Minibinder against a response regulator receiver/ANTAR domain-containing protein

The target was a response regulator receiver/ANTAR domain-containing protein from Alteromonadaceae.

Target sequence: MQSKYESHRSIGLRALLLVESEDFDRDLKNALLTCGYDVYPALTSSHILKMVDNVDPSVIVLDVDRLTTDNIHSLHILNQIDPRPMVIFTEFSDEEMIDRVLKSRINAYIVGDKLPHHVGPTVQIAIARFKEVQSLKDELSETKRKLEGRKWIDKAKGLLMNTKGLTEDQAYQTLRKMAMDNSQRIDEVAKNVISFMQAVG

Starting binder sequence: SNNMSFEEFLESAREVFEKAPDAGDYYGERAGDADAIEQLRTILIIKAKKQGNPEFVKKVKKMSREELIEILKDLVGLN

The two are predicted to dock like this:
């Protein structure tokens, strides 16, 4: 028994295509469709965060020469709370926009080349760079957490030693027991001990 | 992804406005603007989804515009 055939090729990934007007040039949309993306066009004047939430895109593609202050704020917030791979296709005609995008830490891949057969590779490069940046951010965040956790544990031990007359080992074992009893990491318990003892002391 | 109360969840959004250089002033000037209020609602929905908390998503969707105005004012330093 033959299975159903699809009438179009899809790779199961969604592209949110942000454009300045409904009369936008369809060449970029068609190139994305040819690469297998399911393409969801929307205006930059729309509620961008809401569009991202509704579409849940694998990549955000902008075909723009200008971005408003509202656009820049929305994209910056998106990068803080729900970062996505982002490509900005632009003619580079607005240097102020480019500067604001770079300074606003939107973390977008900005290009001028929209030749149809270049679009797929360009989007793939942007996705790869996004993944590398996110991996590095995750590693940095984990390293910072471990360093702060050590500092919190050391401070909590010191407070327990000074307040309860415990040895360093006894203070550490107290923190371990509290962590086990509360199903928490020891650094989280240490942070709570510090906060409690500073509030009462 | 913890036992955070809804009030603690709402407070967690303060970080978004503190880290955006002009966002506090931008949204503070627009606290009564319907677009700014729906932006706050959307931010809270996205944060609740990222935390895996569908109950908070439902709560945020049910919040009145007036409730969100008061939250926005508090988050951006207006009383």
């Amino acid at each position: 028994m033959q299975s159903k055939y699809e009438s179009h090729r899809s790779i199961g990934l969604r592209a949110l295509l942000l454009v300045e007007s409904e009369d936008f040039d369809r060449d970029l949309k068609n190139a994305l469709l040819t690469c297998g993306y399911d393409v969801y066009p929307a205006l930059t004047s729309s509620h961008i965060l809401k569009m991202v939430d509704n579409v849940d895109p694998s990549v955000i593609v902008l075909d723009v020469d200008r971005l408003t202050t509202d656009n820049i704020h929305s994209l910056h917030i998106l990068n803080q709370i729900d970062p996505r791979p982002m490509v900005i296709f632009t003619e580079f005609s607005d240097e102020e926009m480019i500067d604001r995008v770079l300074k606003s830490r939107i973390n977008a891949y900005i290009v001028g080349d929209k030749l149809p057969h270049h679009v797929g590779p360009t989007v793939q490069i942007a996705i790869a760079r996004f993944k590398e940046v996110q991996s590095l951010k995750d590693e940095l965040s984990e390293t910072k957490r471990k360093l702060e956790g050590r500092k919190w544990i050391d401070k909590a031990k010191g407070l327990l030693m000074n307040t309860k007359g415990l040895t360093e080992d006894q203070a550490y074992q107290t923190l371990r027991k509290m962590a086990m009893d509360n199903s928490q990491r020891i650094d989280e318990v240490a942070k709570n001990v510090i906060s409690f003892m500073q509030a009462v002391g | 992804s913890n036992n955070m109360s809804f009030e603690e969840f709402l407070e967690s959004a303060r970080e978004v406005f503190e880290k955006a250089p002009d966002a506090g002033d931008y949204y503070g000037e627009r606290a009564g603007d319907a677009d700014a209020i729906e932006q706050l609602r959307t931010i809270l929905i996205i944060k609740a989804k990222k935390q895996g908390n569908p109950e908070f998503v439902k709560k945020v969707k049910k919040m009145s515009r007036e409730e969100l105005i008061e939250i926005l004012k508090d988050l951006v330093g207006l009383n």

All structures and binding outcomes here were computed, with no measured affinities behind them.

Candidate 1. Lys19Leu/Gln39Arg/Lys49Tyr changed a helix 1 lysine that grazed target His76 and Gln80, a helix 3 glutamine that met target Leu49 and hydrogen-bonded to Ser74, and a helix 3 lysine salt-bridged to target Asp53. Relative to the starting design, the predicted binding was much poorer. No reliable pose emerged. Losing the salt bridge may have contributed, but the swaps could not be separated. The starting design remained the baseline.

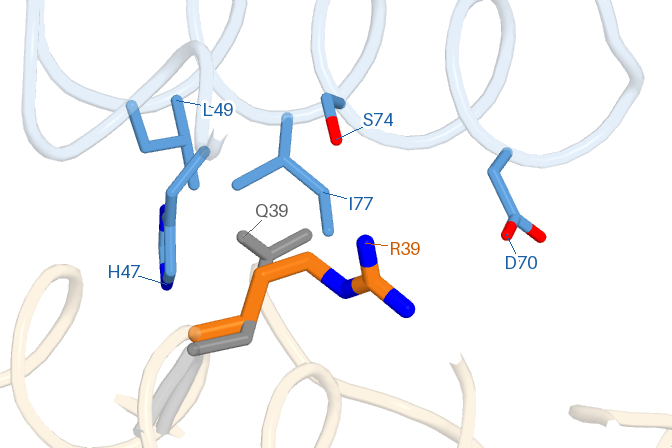
Gln39Arg overlaid on the baseline pose near target Leu49, Ser74 and Ile77, with the old side chain gray, the new one orange and target residues blue. Throughout, dashed lines are the polar contacts of just the one model drawn; some don't hold up in repeat predictions, and the text doesn't count them.

Candidate 2. Gln39Phe alone replaced the glutamine lying against target Leu49 and hydrogen-bonding to Ser74. It rendered the binder more potent in the prediction and became the baseline. The ring packed against target Leu49, Ser74 and Ile77, while binder Lys19 settled against target Gln80 and binder Ala23 against target His73 and Ile77. Covering this largely nonpolar patch probably outweighed the lost hydrogen bonds from binder positions 39 and 26.

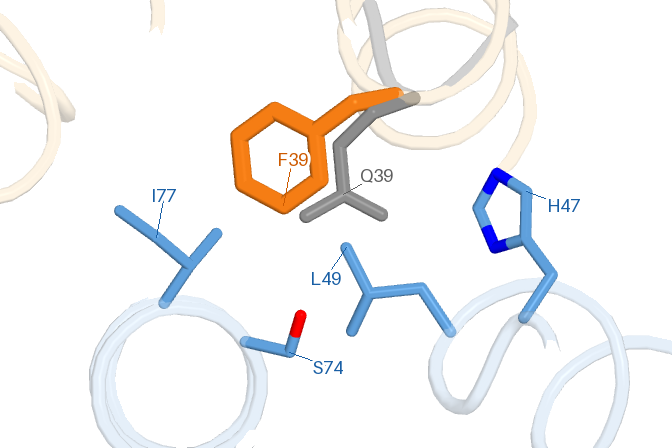
Gln39Phe with target His47, Leu49, Ser74 and Ile77.

Candidate 3. Val16Phe enlarged a helix 1 residue resting on target Ile77 and Ile81. It worsened computed binding greatly and was dropped. The binder could not be placed with confidence. Although phenylalanine is also hydrophobic, its ring probably needed more room than the site offered.

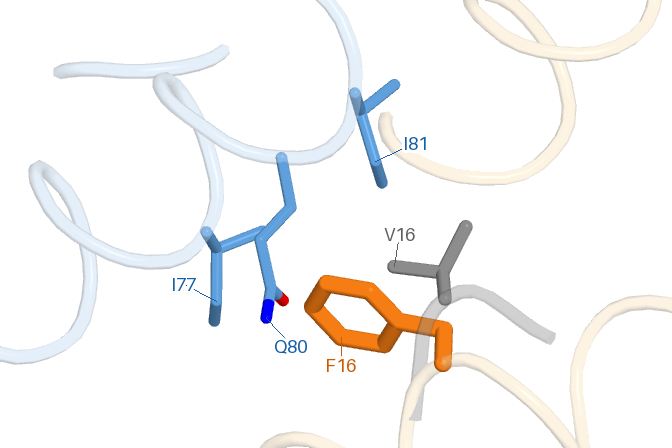
Val16Phe with target Ile77, Gln80 and Ile81.

Candidate 4. Ala23Thr changed the helix 2 alanine tucked against target His73 and Ile77. Relative to the baseline, it made a far poorer predicted binder and was not kept. Threonine only brushed target His73, and binder Tyr27 lost its hydrogen bond to target Ser74. A branched side chain may have disturbed the close fit that a methyl group allowed.

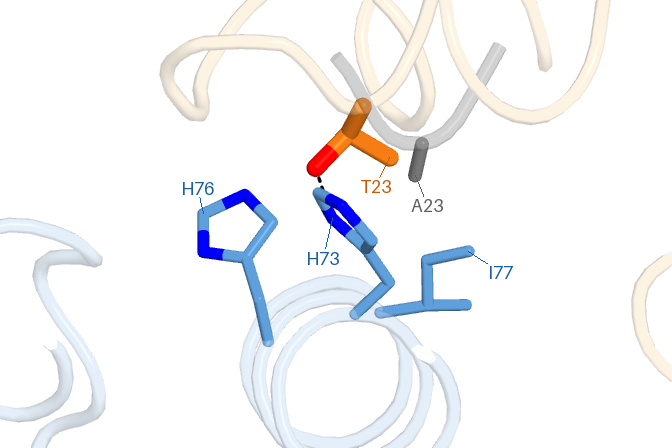
Ala23Thr with target His73, His76 and Ile77.

Candidate 5. Ala20Tyr/Ala23Glu/Thr42Ser altered a loop alanine on target His76, the alanine on target His73 and Ile77, and a helix 3 threonine on target His47, Leu49 and Lys50. The binder came out much less potent in the model, so the baseline stood. Binder Tyr20 hydrogen-bonded to target Gln80 and binder Glu23 to target His73 and His76, while the serine touched only target Leu49. However, binder Val16 left target Ile77, and binder Ile46 left target Asp53. The larger side chains may have gained polar contacts at the expense of existing packing.

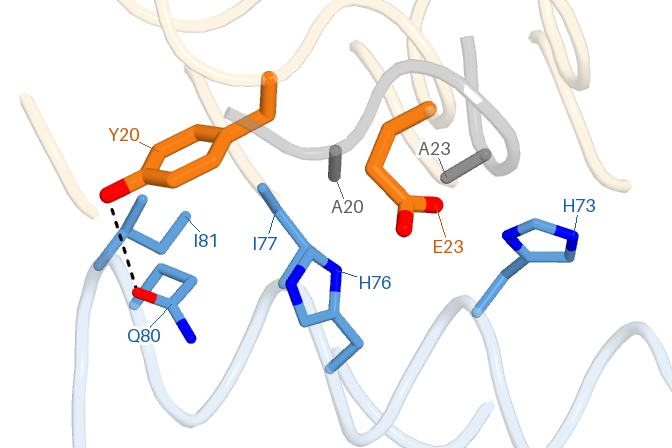
Ala23Glu and Ala20Tyr with target His73, His76, Ile77, Gln80 and Ile81.

Candidate 6. Lys19Arg/Phe39Gln/Lys50His changed the lysine on target Gln80, the ring on target Leu49, Ser74 and Ile77, and a helix 3 lysine salt-bridged to target Asp82. Computed binding worsened sharply, and the set was discarded. The arginine made only glancing contacts, the glutamine regained its bond to target Ser74 but did not pack on Ile77, and the histidine bonded to the target Ile81 backbone. Losing both the ring and the salt bridge was the likely cost.

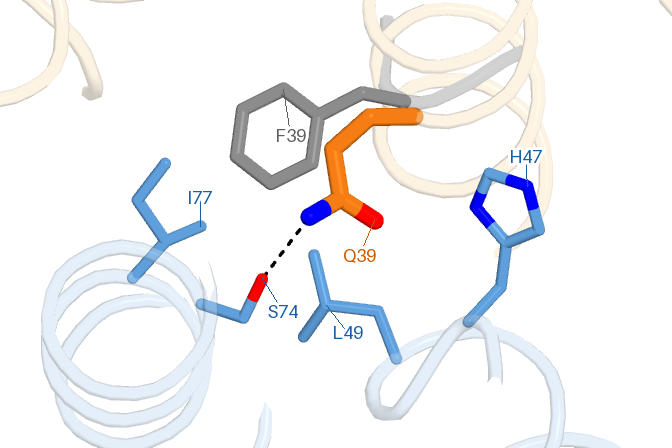
Phe39Gln with target His47, Leu49, Ser74 and Ile77.

Candidate 7. Lys19Arg/Thr42Ser/Lys47Arg changed the lysine on target Gln80, the threonine on target His47, Leu49 and Lys50, and a helix 3 lysine that by then had no stable target contact. Relative to the baseline, this made a better predicted binder, and all three swaps were carried forward. Binder Arg19 stayed on target Gln80, binder Ser42 kept only target Leu49, and binder Arg47 remained free of the target. The binder Val16 backbone gained a hydrogen bond to target Gln80, and binder Asp35 reached target His47. A subtle reseating may have helped, but no single swap could be credited.

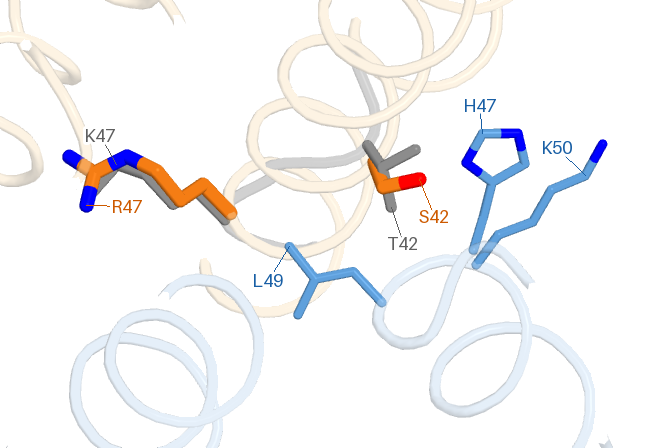
Thr42Ser and Lys47Arg with target His47, Leu49 and Lys50.

Candidate 8. Ile46Val shortened the helix 3 residue packed against target Asp53, Ile81 and Asp82. It rendered the binder far less potent in the prediction and was rejected. No trustworthy complex resulted. Valine lacks just one methyl group, which suggested that isoleucine's full reach was needed to fill this spot.

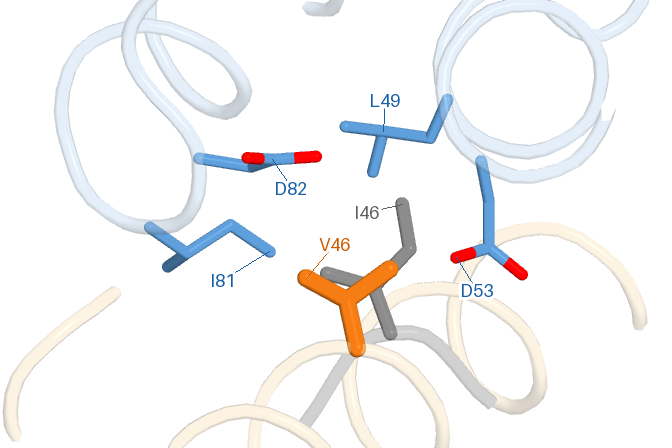
Ile46Val with target Leu49, Asp53, Ile81 and Asp82.

Candidate 9. Lys49Ala trimmed the binder lysine that lay along target Asp53 and formed a salt bridge with it. Modelled binding worsened greatly, leaving the baseline in place. The pose became uncertain. Alanine offers neither charge nor length, so the pairing was probably an important anchor, consistent with candidate 1.

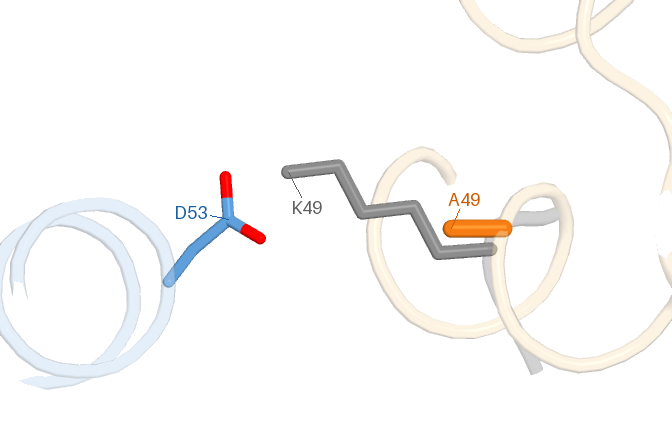
Lys49Ala overlaid on the baseline pose beside target Asp53.

Candidate 10. Ala31Ile/Phe39Gln/Lys59Arg changed the ring on target Leu49 and Ile77, along with a loop alanine and a helix 4 lysine that had no lasting target contacts. Relative to the baseline, it made a much poorer predicted binder and was set aside. The isoleucine and arginine also stayed clear of the target, while the glutamine traded packing on target Ile77 for a bond to Ser74. Given candidate 2, the missing ring was the likeliest cause.

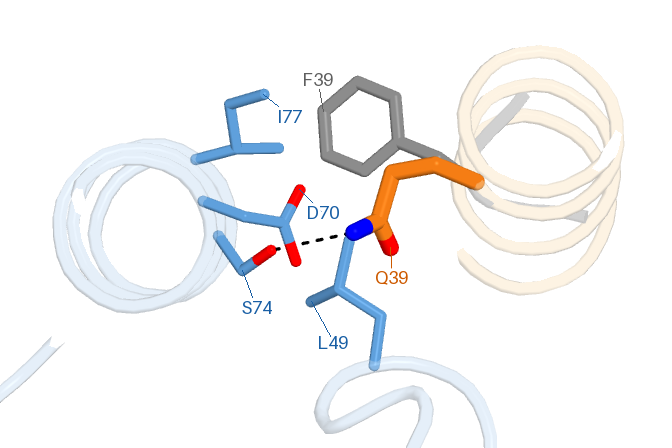
Phe39Gln with target Leu49, Asp70, Ser74 and Ile77.

Candidate 11. Glu15Gln/Arg19Lys/Ile43Val altered a helix 1 glutamate skimming target Gln80, the arginine against Gln80, and a helix 3 isoleucine spanning target Leu49, Ile77 and Ile81. The binder was computed to be far less potent, and the swaps were not kept. The valine reached only target Ile81, the glutamine and lysine made little or no contact, and binder Ala23 lost its packing. Thinning the hydrophobic center plausibly hurt, although the helix 1 swaps could have shared the blame.

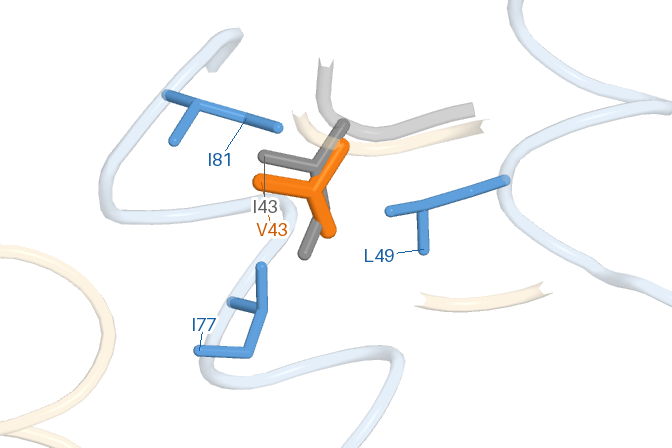
Ile43Val with target Leu49, Ile77 and Ile81.

Candidate 12. Glu15Asp/Arg19Lys/Asp35Ala changed the same two residues near target Gln80 and a helix 3 aspartate against target His47. Predicted binding fell steeply, so the baseline was unchanged. Binder Asp15 and Ala35 held no target contact, and binder Lys19 just grazed target His76 and Gln80. The interface edges may have mattered, but these modest losses did not fully explain the drop.

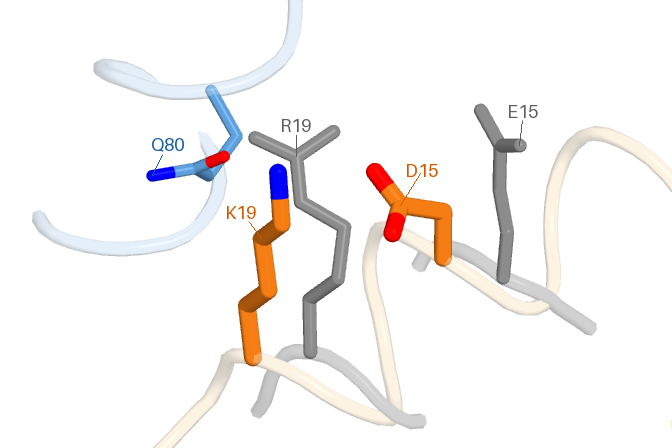
Arg19Lys and Glu15Asp with target Gln80.

Candidate 13. Lys50Asn replaced the binder lysine that lay against target Asp82 and paired with its charge. Relative to the baseline, it made a far poorer binder in the model and was dropped. Asparagine hydrogen-bonded to the target Ile81 backbone instead, and the binder lost its Val16 backbone bond and its Asp35 contact. A short, neutral amide apparently could not stand in for the salt bridge.

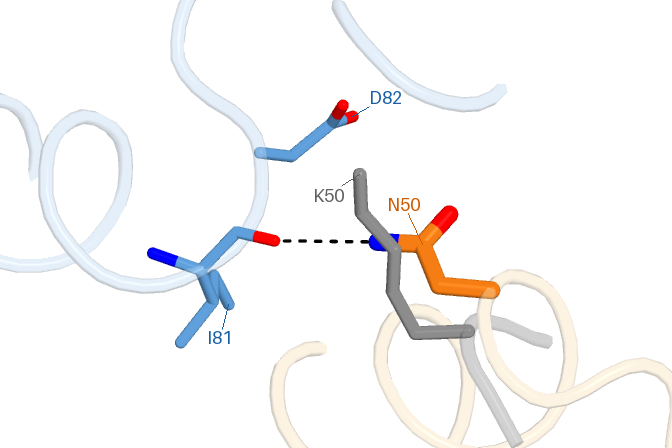
Lys50Asn with target Ile81 and Asp82.

Candidate 14. Ala20Val/Phe39Gln/Lys50His changed the loop alanine loosely touching target His76, Ile77 and Gln80, the ring on target Leu49 and Ile77, and the lysine paired with target Asp82. The set rendered the binder much less potent by prediction and was discarded. The valine packed on target His76, the glutamine bonded to target Ser74, and the histidine bonded to target Asp82 and the Ile81 backbone. Binder Arg30 even gained a salt bridge to target Asp70. These gains probably could not offset losing the ring and the lysine's charge.

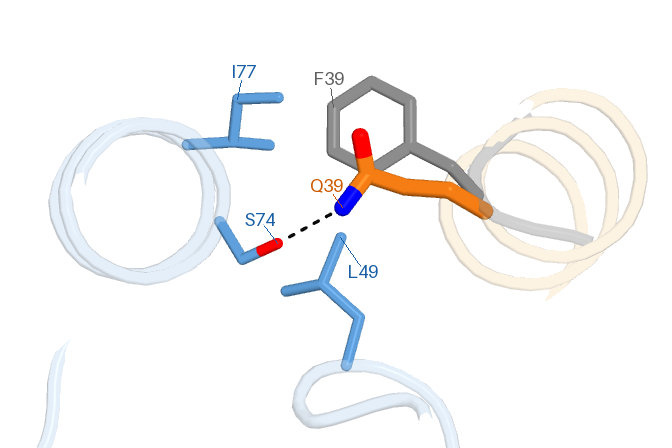
Phe39Gln with target Leu49, Ser74 and Ile77.

Candidate 15. Tyr27Asp replaced a helix 2 tyrosine that packed on target Asp70 and hydrogen-bonded to its side chain, its backbone and target Ser74. Computed binding worsened greatly, and the baseline stood. No dependable pose was found. Aspartate was probably too short to keep those bonds, and its negative charge may have repelled target Asp70.

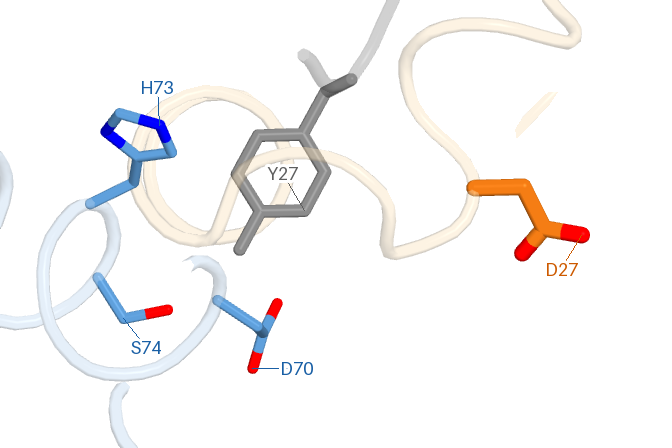
Tyr27Asp overlaid on the baseline pose near target Asp70, His73 and Ser74.

Candidate 16. Ala23Arg/Ile43Asp/Lys49His changed the alanine on target His73 and Ile77, the isoleucine on target Leu49, Ile77 and Ile81, and the lysine paired with target Asp53. Relative to the baseline, it made a much poorer predicted binder and was rejected. Its placement was unresolved. Crowding at binder position 23, a buried charge at 43 or a lost salt bridge at 49 could each have been responsible.

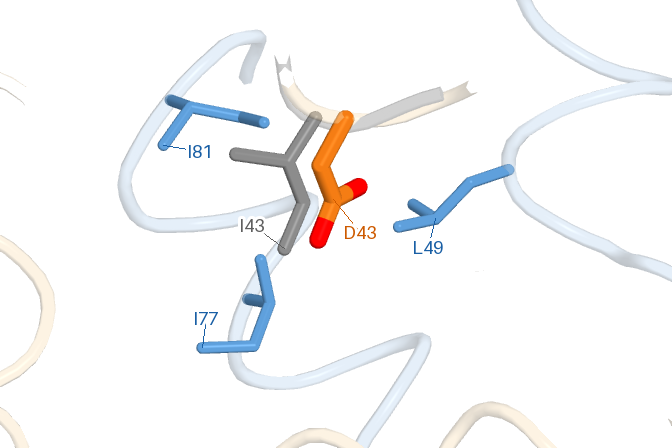
Ile43Asp overlaid on the baseline pose near target Leu49, Ile77 and Ile81.

The best design was candidate 7, carrying Lys19Arg/Gln39Phe/Thr42Ser/Lys47Arg. It was predicted to bind far better than the starting design, with a confidently modelled interface.

Final binder sequence: SNNMSFEEFLESAREVFERAPDAGDYYGERAGDADAIEFLRSILIIRAKKQGNPEFVKKVKKMSREELIEILKDLVGLN

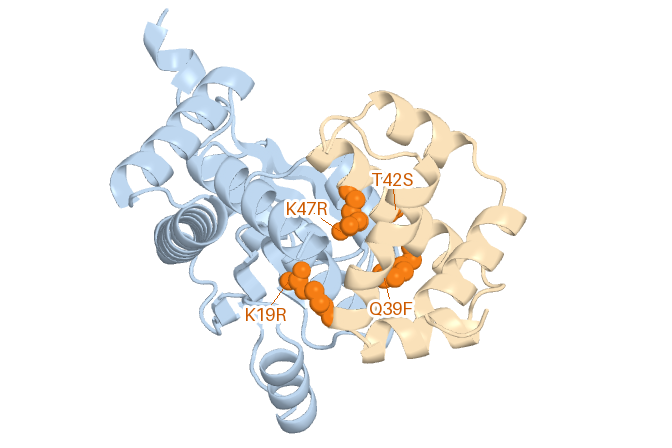
The final complex, with the target pale blue, the binder pale orange and the side chains that differ from the start as orange spheres.

The predictions favored closely fitted hydrophobic cover of target Leu49, Ile77 and Ile81, supplied by binder Val16, Phe39, Ile43 and Ile46. Around it, they favored long, positive side chains at binder 49 and 50 facing target Asp53 and Asp82, a tyrosine at binder 27 bonding to target Asp70 and Ser74, and a small alanine at binder 23 against target His73 and Ile77. Binder Arg19, Ser42 and Arg47 were supported only as a set. The predictions disfavored enlarging binder positions 16 or 23, shortening the isoleucines, putting aspartate at 27, and trading the Phe39 ring or either salt bridge for hydrogen bonds.